Mutating an antibody Fv against a VapC family toxin

The target is a type II toxin-antitoxin system VapC family toxin from Brevundimonas sp.

Target sequence (its residues are written without a prefix): MSTIILDSNVLLWWMAGEDRLLRTGWIERIDTQPGMSLSVVSPWELWVRVGTGKLVLPPAFDRVLAEARFDLLPISVADGRRAGLLPLLHKDPFDRMIIAQALNRDATVVTGDKDFAQYGVRTILV

Starting Fv (H: for heavy and L: for light, each chain numbered sequentially): VH: EVQLVESGGGLVQPGRSLRLSCAASGFFFFLLLMHWVRQVPGKGLEWVSGIDGDGNNKGYVKSVKGRFTISRDNAKNSLYLQMNSLRAEDTALYYCVKNPGFYVDEYPLYSWGQGTLVTVSS VL: DIQMTQSPSTLSASVGDRVTITCRASQSIDDNLAWYQQKPGKAPKFLIYKASNLERGTPSRFSGSGDGTEFSLTISSLQPDDFATYYCLETRSLPQTFGQGTKVEIK

Predicted structure:
Amino acid sequence: MSTIILDSNVLLWWMAGEDRLLRTGWIERIDTQPGMSLSVVSPWELWVRVGTGKLVLPPAFDRVLAEARFDLLPISVADGRRAGLLPLLHKDPFDRMIIAQALNRDATVVTGDKDFAQYGVRTILV
Amino acid sequence: EVQLVESGGGLVQPGRSLRLSCAASGFFFFLLLMHWVRQVPGKGLEWVSGIDGDGNNKGYVKSVKGRFTISRDNAKNSLYLQMNSLRAEDTALYYCVKNPGFYVDEYPLYSWGQGTLVTVSS
Amino acid sequence: DIQMTQSPSTLSASVGDRVTITCRASQSIDDNLAWYQQKPGKAPKFLIYKASNLERGTPSRFSGSGDGTEFSLTISSLQPDDFATYYCLETRSLPQTFGQGTKVEIK
């Protein structure tokens, strides 16, 4: 069973019940199946977007994460090395870290970003 | 799937009060901005009121301000509209409406219930 | 408060026609405008956000344009499913304001 990592936007779509994710069946899978992982960089990225005015997140967001059954993936030294050495197809450090974490764990990333696959990471495009 | 089910509509005399409810499911209710929108039969749509996820910020259209109160109970996944001092012009089908998500100004009124009818007449 | 003026109020057209509906805002709302479709007895259906972006599932024959105070919705080749009432909504501020609606009827 491979590890499944949700990217930051998929997390938001799940919480909002968005049709784009509903139509893929992934809302039900996240609600009902254990073993979903989330990188610790995702809340960092999302709160940066709040700080720059791109998102509005209530403080209750942090409680959802604390009470959710996601396996939270810490950043390792090896994750840092791999993220830094990825080909320069993306400049976004948050995406590069998620990709590095997935590669180091032989994990699959659920994402709406078709460009993740360019790094050779397994993706489920939603 | 997002479901919004309104209730509490009915026939009521002018000057009386009515409370509408909306039961929400399929999303993390307490995180999202919620709205009431009404439609007079045979006429257009009117935004009535909105409330943010924690209930701290509320907005109203001018014609109902001071008479209507929007509220939410996040433990019960429920949105409410308390309508006091009802007038004939408040007669309408009232919809419960959810914002699409968390992105600023991207999807303002996304998911709609089927509405509950309020009729104010003598 | 921002006022929205939508025209025409009624539009008669045939299948295959190109139709255009306009909305005018009383002050600039940048691109903060949405379009909705409503059929009798049903809740409004969301079509377009930020003036020109099609919501997922909106047929490609729909397009939106404009910014500032002048906006339009165009249906390039009207289909039987498109006979409905259409509304614009300004989304810049609260209270939000709908246009009066445009009923698209079969000719």
């Amino acid at each position: 069973m491979s590890t499944i990592i949700l990217d930051s936007n998929v997390l938001l779509w799940w919480m909002a019940g968005e049709d784009r994710l509903l139509r893929t069946g992934w809302i039900e899978r996240i609600d009902t199946q254990p073993g979903m992982s989330l990188s610790v960089v995702s809340p960092w990225e999302l709160w940066v977007r709040v700080g720059t005015g791109k998102l509005v997140l209530p403080p209750a967001f942090d409680r959802v994460l604390a009470e959710a059954r996601f396996d939270l993936l810490p950043i390792s030294v090896a994750d840092g090395r791999r993220a830094g050495l990825l080909p320069l197809l993306h400049k976004d450090p948050f995406d590069r870290m998620i990709i590095a974490q997935a590669l180091n764990r032989d994990a699959t990333v659920v994402t709406g970003d078709k460009d993740f696959a360019q790094y050779g990471v397994r993706t489920i495009l939603v | 799937e997002v479901q919004l089910v309104e209730s509490g509509g009915g026939l009521v005399q002018p000057g009386r009060s009515l409370r509408l409810s909306c039961a929400a499911s399929g999303f993390f209710f307490f995180l999202l901005l919620m709205h009431w929108v009404r439609q007079v039969p045979g006429k257009g749509l009117e935004w009535v009121s909105g409330i943010d996820g924690d209930g701290n910020n509320k907005g109203y259209v001018k014609s109902v301000k001071g008479r209507f109160t929007i509220s939410r109970d996040n433990a019960k996944n429920s949105l409410y509209l308390q309508m006091n001092s009802l007038r004939a012009e408040d007669t309408a089908l009232y919809y419960c409406v959810k914002n699409p998500g968390f992105y600023v100004d991207e999807y303002p009124l996304y998911s709609w219930g089927q509405g509950t009818l309020v009729t104010v007449s003598s | 408060d921002i006022q929205m003026t939508q025209s025409p109020s009624t539009l008669s057209a045939s299948v295959g026609d190109r139709v255009t509906i306009t909305c005018r805002a009383s002050q600039s709302i940048d691109d903060n405008l949405a379009w909705y479709q409503q059929k009798p007895g049903k809740a409004p259906k969301f079509l377009i956000y930020k003036a020109s972006n099609l919501e997922r599932g909106t047929p490609s024959r729909f397009s939106g344009s404009g910014d500032g105070t002048e906006f339009s919705l165009t249906i390039s080749s009207l289909q039987p499913d498109d006979f409905a009432t259409y509304y614009c909504l300004e989304t810049r501020s609260l209270p939000q304001t709908f246009g009066q609606g445009t009923k698209v009827e079969i000719k």

All the structures here are computer models, and the binding outcomes are predictions drawn from them, not measurements.

1. Our calculations indicate that L:R56→E disfavors complex formation compared with the starting Fv, which is our template, meaning the best design so far. L:R56, in CDR-L2, sits close to the target's R23, so swapping it for an acid looks like an easy way to turn repulsion into attraction. However, the mutant cannot be placed reliably on the target, and the old contacts don't explain why. The template keeps its arginine.

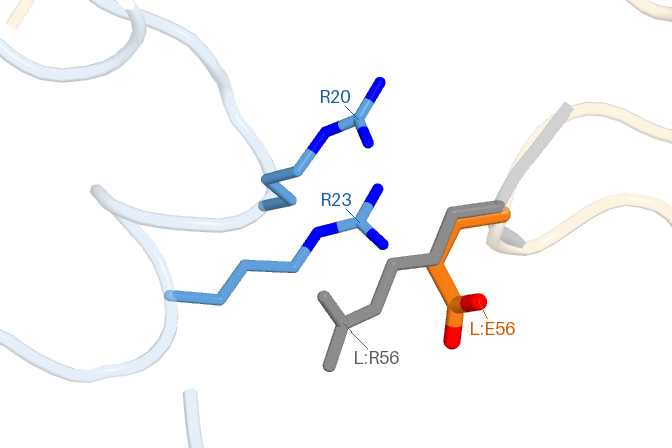
L:R56→E laid onto the template's pose near R20 and R23, with the old side chain in gray, the new one in orange and target residues in blue. Here and below, any dashes link polar atoms that lie close in one sampled model; only those that persist from model to model count as bonds in the text.

2. H:P100→K comes out as a large predicted improvement on the template. The proline in CDR-H3 only grazes A16 and E18, whereas the lysine lies against E18 and forms a salt bridge with it. A long, positive side chain suits this acidic loop residue, and the pairing is the likely source of the gain, though removing proline may also free the backbone. Elsewhere, H:L32 loses contact with A16, H:Y110 stops resting against D19, and L:R56 ends up near R20 as well as R23. This mutant becomes the template.

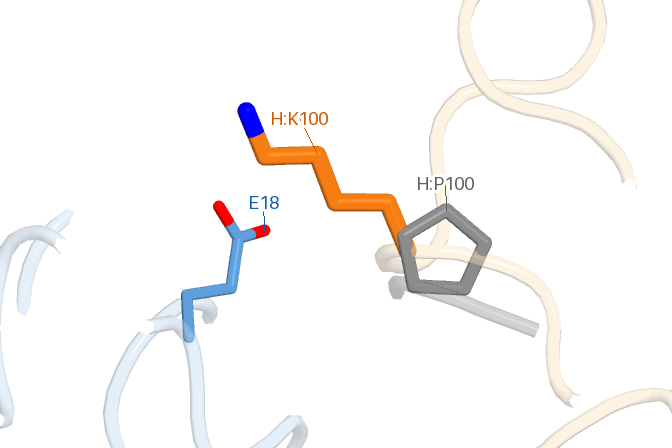
H:P100→K, shown with the target's E18.

3. With H:G26→F/H:L31→I/H:Y103→N/L:R56→S, predicted binding deteriorates sharply relative to the template. No dependable complex emerges, so we can only look at what is taken away. H:L31 in CDR-H1 lies against a hydrophobic patch of M15, P58, A60 and F61. H:Y103 in CDR-H3 hydrogen-bonds to N9 and R49 while covering L12 and L55, a span that asparagine is probably too short to manage. Meanwhile, a bulky ring replaces a glycine beside G17, and the light chain loses its arginine near R20 and R23. We can't assign the loss to any one of these, and none is kept.

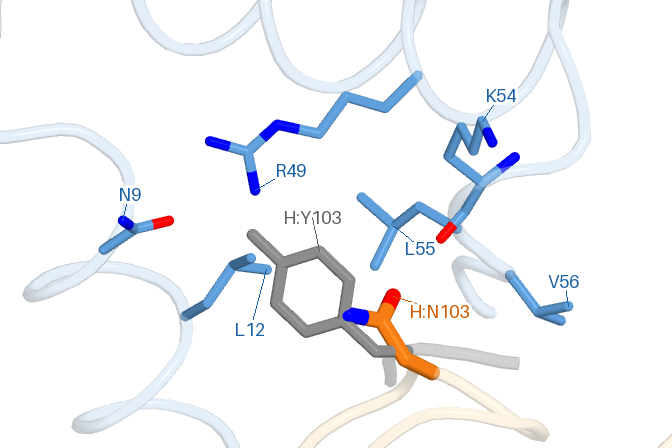
The H:Y103→N mutation, with N9, L12, R49, K54, L55 and V56 of the target.

4. The calculations find L:N32→F neutral toward complex formation. Neither the asparagine nor the phenylalanine at this CDR-L1 position makes a lasting contact with the target. An aromatic ring can contribute a lot when it has a surface to bury itself against, but here it seems to have nothing within reach. The template is unchanged.

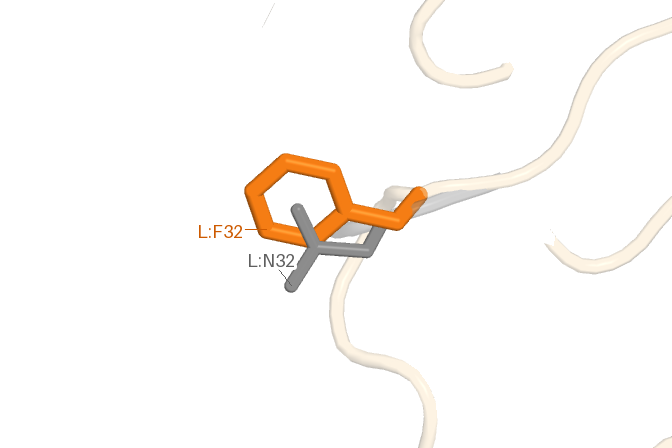
L:N32→F, with no target residue near enough to be drawn.

5. For H:F30→E, the prediction is an improvement on the template. The CDR-H1 phenylalanine rests against A60, R63 and V64, all in one target helix. Glutamate gives up A60 but stays in touch with V64 and forms a salt bridge with R63, and neighboring H:L31 now reaches V64 too. My reading is that this spot is the charged rim of the hydrophobic patch, where pairing with the arginine is worth more than laying a ring beside it. The mutation is carried forward.

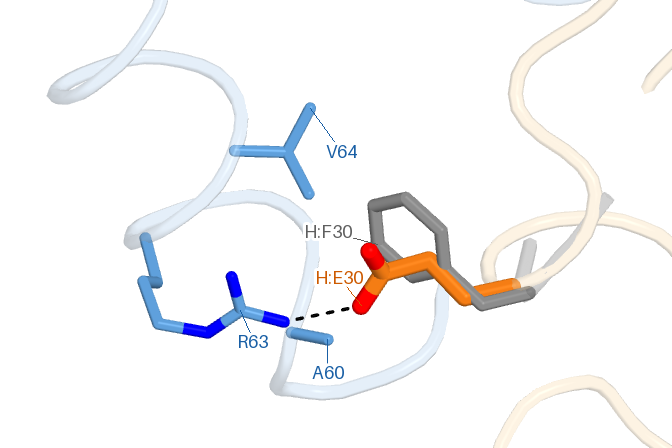
H:F30→E alongside the target's A60, R63 and V64.

6. With H:Y103→W, predicted binding stays about where it is. Tyrosine hydrogen-bonds to N9 and R49 and touches L12 and L55. Tryptophan loses those hydrogen bonds in this model, but its larger ring lies against L12, R49, K54 and L55, and H:F102 picks up L55 as well. It looks like an even trade of polar contacts for buried surface, so the template keeps tyrosine.

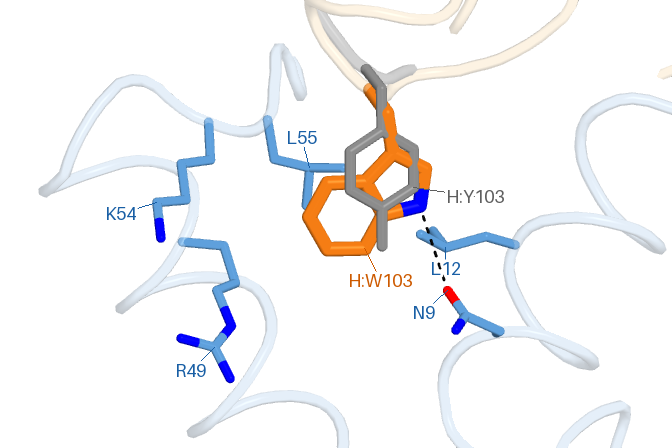
H:Y103→W among the target's N9, L12, R49, K54 and L55.

7. Our calculations indicate that L:R56→E, made on the current template, is neutral toward complex formation. This time there is a complex to inspect. Instead of an arginine facing the like charges of R20 and R23, we have a glutamate that touches R23 and forms a salt bridge with it, while H:Y110 gains a hydrogen bond to D19. Exposed salt bridges often yield little because water already serves both partners well, which may apply here. That wouldn't explain the setback in mutant 1, though, so the effect evidently depends on the rest of the design. L:R56 stays.

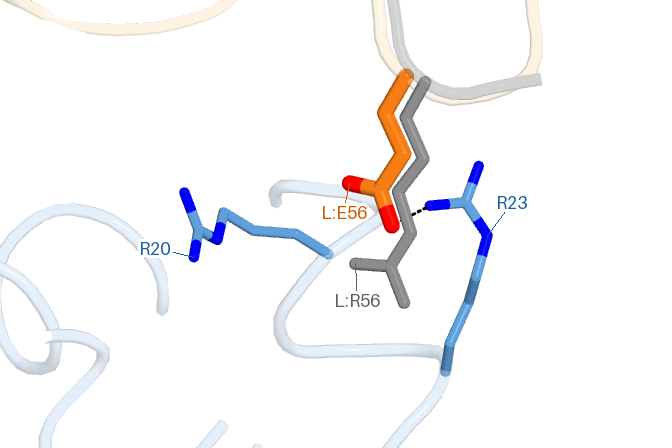
L:R56→E next to R20 and R23 of the target.

8. H:Y103→W/H:Y107→N/L:N53→T/L:Q96→L is a predicted improvement on the template. Only H:103 is in steady contact with the target. The tryptophan again lies against L12, R49, K54 and L55, but here it also preserves the hydrogen bond to N9 that tyrosine made. H:F102 gains L55, and the salt bridge from H:K100 to E18 shows up afresh. Since tryptophan alone is neutral in mutant 6, we can't simply give it the credit. The other mutations, in CDR-H3, CDR-L2 and CDR-L3, might help position the loops, but the contacts don't establish that. All four go into the template.

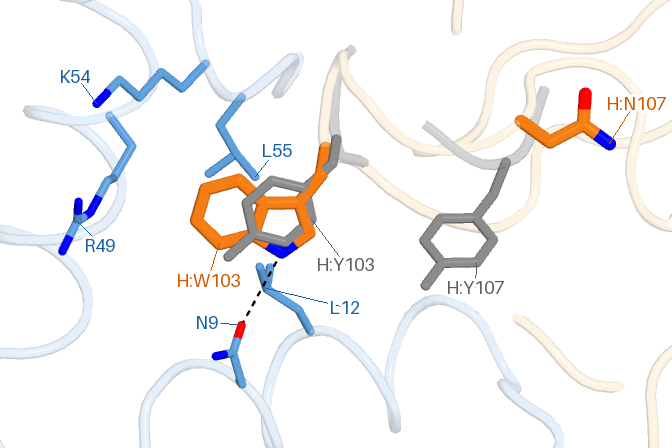
H:Y103→W and H:Y107→N, with the target's N9, L12, R49, K54 and L55.

9. With H:G101→Q, modeled binding deteriorates badly relative to the template. The CDR-H3 glycine only brushes A16 and E18, while glutamine makes a real contact with E18, including a hydrogen bond. The trouble appears next door, where H:F102 loses L55 and its backbone hydrogen bond with V56, and touches P58 and F61 instead. H:L31 also lets go of A60, and H:F28 reaches A68. Glycine probably allows a close fit or a backbone shape that holds H:F102 in register, and a new hydrogen bond doesn't make up for disturbing it. The glycine is retained.

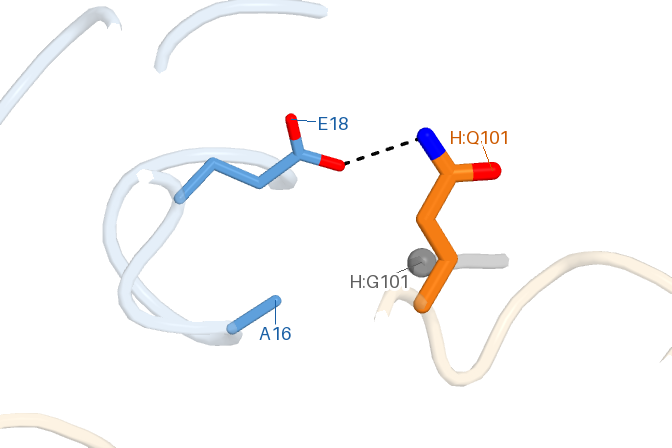
H:G101→Q beside the target's A16 and E18.

10. The calculations indicate that H:F27→Y/H:F28→K/H:G101→L/H:V104→I strongly disfavors complex formation, and they give no trustworthy binding geometry. In the template, H:F27 touches A16, and H:F28 nestles against W14, M15 and V64, with a backbone hydrogen bond to M15. Lysine would bring a charge into that greasy site. H:V104 contacts K54 and L55 and pairs its backbone with K54, which isoleucine could in principle also do. H:G101 is replaced as well, and mutant 9 shows that a substitution there can be costly by itself. With several suspects and no way to separate them, we keep the template.

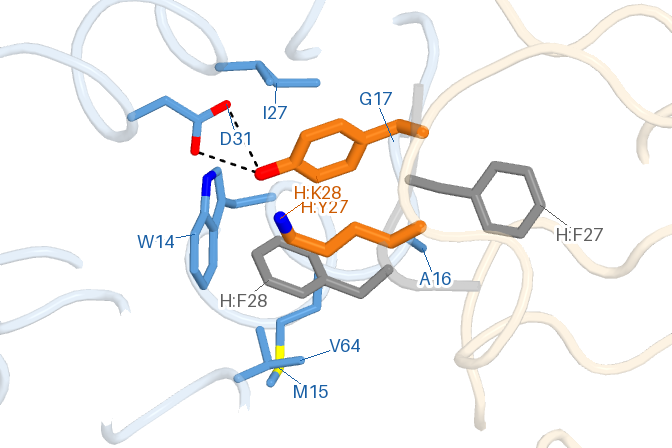
H:F27→Y and H:F28→K, with the target's W14, M15, A16, G17, I27, D31 and V64.

11. H:G26→S is predicted to be a large step back from the template. This CDR-H1 glycine just skims G17, and serine makes only glancing contact with G17, L22 and I27. The framework residue H:V2 loses its contact with G17 and H:W103 its hydrogen bond to N9, although H:Y110 settles against D19. Those shifts seem modest for so large a drop. Glycine may be needed for the loop's backbone shape, which would also fit mutant 3, but that is an inference. H:G26 stays.

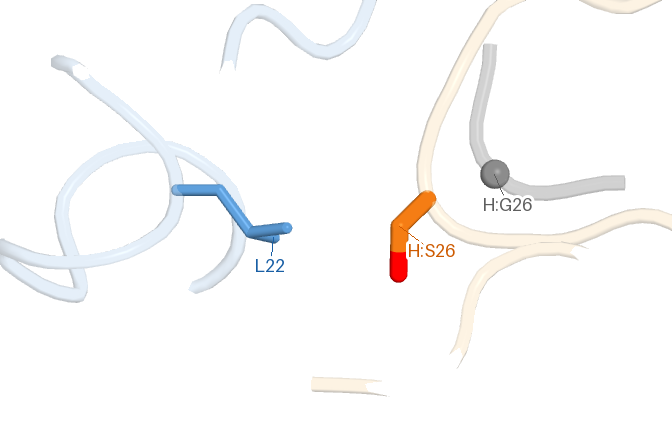
H:G26→S near the target's L22.

12. With H:L33→M/H:K98→N/H:K100→L/H:F102→M, predicted binding falls far below the template's, and the models offer no reliable placement. H:L33 has only a marginal contact with V56, but the others are well engaged. H:K98 hydrogen-bonds to the backbone of A16, which the shorter asparagine may not reach. Leucine cannot reproduce the salt bridge from H:K100 to E18. H:F102 sits among L12, M15, A16, L55 and L57, where methionine would offer hydrophobicity without the broad, rigid ring. Any of these could contribute, and none is adopted.

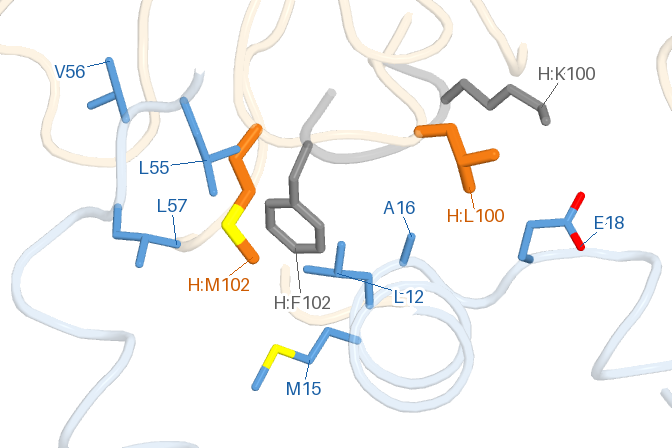
H:F102→M and H:K100→L, with the target's L12, M15, A16, E18, L55, V56 and L57.

13. Our calculations indicate that H:K100→Y disfavors complex formation. The salt bridge with E18 disappears, and tyrosine hardly engages A16 or E18, much like the original proline. This is a useful check on mutant 2, because if simply being rid of proline were the whole story, tyrosine might do as well as lysine. It doesn't, which suggests that the positive charge matters. The template keeps H:K100.

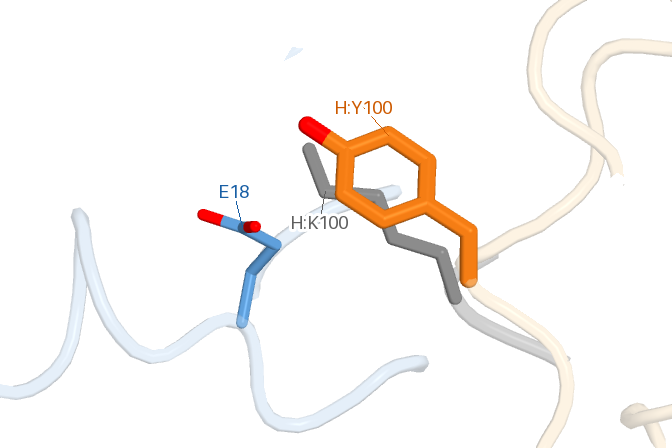
H:K100→Y, shown with the target's E18.

14. For H:F102→R, the prediction is a steep regression from the template, with no convincing complex to examine. Phenylalanine fills the nonpolar site made by L12, M15, A16, L55 and L57, and its backbone hydrogen-bonds with V56. Arginine is large enough, but it would have to bury a charge among side chains that cannot compensate for the water it sheds. As a single mutation, this is direct evidence that the models depend heavily on this position. H:F102 stays.

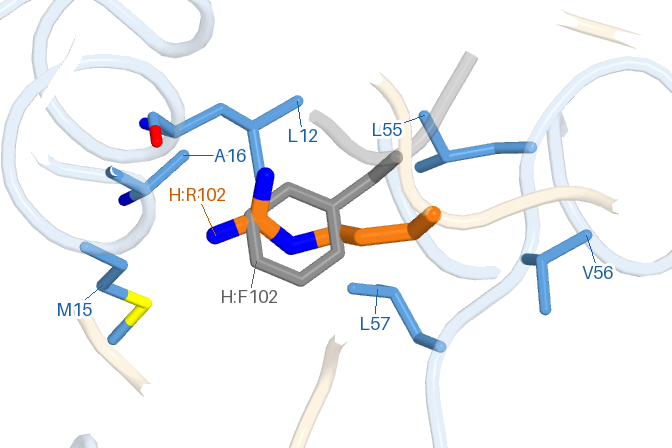
H:F102→R laid onto the template's pose, amid the target's L12, M15, A16, L55, V56 and L57.

15. With H:F27→L, predicted binding deteriorates severely, and the mutant finds no well-defined position on the target. A16 is the phenylalanine's only steady partner, and leucine is still hydrophobic, so the contacts don't account for the size of the loss. An aromatic residue at this point in CDR-H1 often supports the loop's fold, and here it may hold H:F28 and H:L31 in place. The template is unchanged.

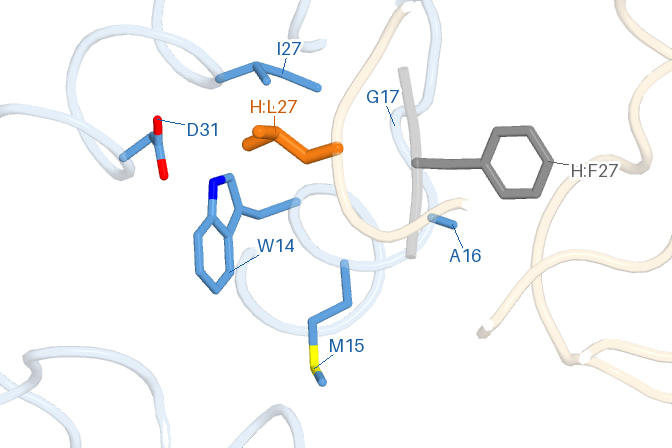
H:F27→L, with the target's W14, M15, A16, G17, I27 and D31.

16. The calculations indicate that H:L31→S/H:D54→R/H:F102→D/H:V104→M heavily disfavors complex formation, again without a credible bound arrangement. Serine removes most of the side chain that covers M15, P58, A60, F61 and V64. Aspartate puts a charge into the nonpolar site of H:F102, echoing mutant 14. H:D54 in CDR-H2 is only fleetingly near P59, and methionine replaces the compact valine beside K54 and L55. The loss of hydrophobic side chains at H:31 and H:102 is a plausible cause, but this mutant isolates neither, and it is discarded.

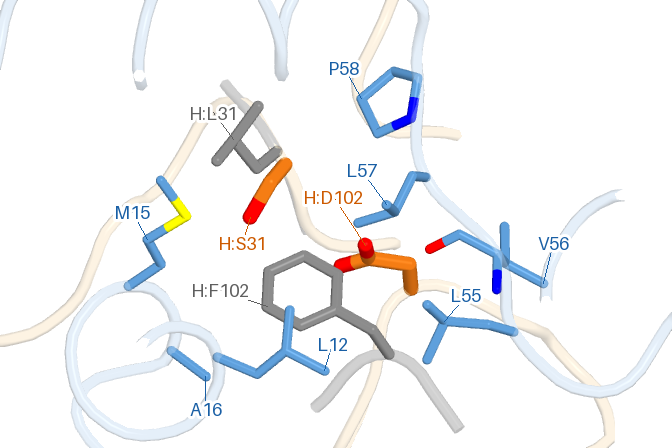
H:F102→D and H:L31→S laid onto the template's pose, with the target's L12, M15, A16, L55, V56, L57 and P58.

The best design overall is mutant 8, which carries H:F30→E/H:P100→K/H:Y103→W/H:Y107→N/L:N53→T/L:Q96→L. It is predicted to bind far better than the starting Fv, and its interface is modeled with confidence.

Its sequence: VH: EVQLVESGGGLVQPGRSLRLSCAASGFFFELLLMHWVRQVPGKGLEWVSGIDGDGNNKGYVKSVKGRFTISRDNAKNSLYLQMNSLRAEDTALYYCVKNKGFWVDENPLYSWGQGTLVTVSS VL: DIQMTQSPSTLSASVGDRVTITCRASQSIDDNLAWYQQKPGKAPKFLIYKASTLERGTPSRFSGSGDGTEFSLTISSLQPDDFATYYCLETRSLPLTFGQGTKVEIK

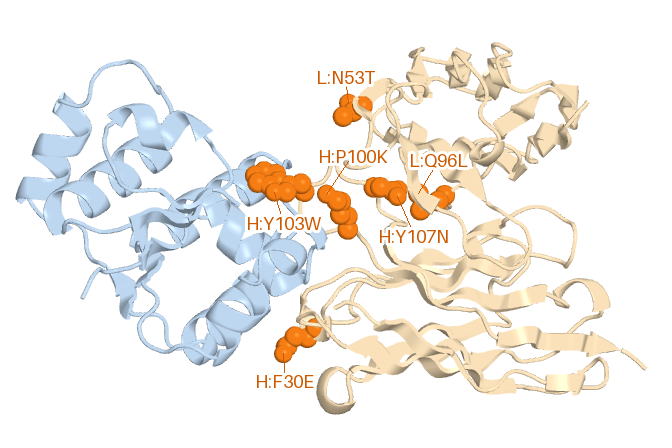
The whole final complex, with the target in pale blue, the binder in pale orange and the side chains that differ from the start as orange spheres.

So what does this target want? The predictions favor a hydrophobic center supplied by CDR-H1 and CDR-H3. That means phenylalanine at H:102 among L12, M15, A16, L55 and L57, phenylalanine at H:27, and a large aromatic at H:103, where tyrosine and tryptophan do about equally well when compared directly. H:F28 and H:L31 cover the patch around M15 and V64, H:K98 reaches the backbone of A16, and H:V104 pairs with the backbone of K54, although none of these is tested alone.

Around that center, the predictions favor a positive side chain at H:100 for E18 and a negative one at H:30 for R63. Charge matching isn't automatic, however, since an acid at L:56 brings no predicted gain, and neither does an aromatic at the out-of-reach L:32. The things to avoid are a charge at H:102, trading the H:27 ring for leucine, and replacing the glycines at H:26 and H:101, which hardly touch the target yet appear to keep the loops where they need to be.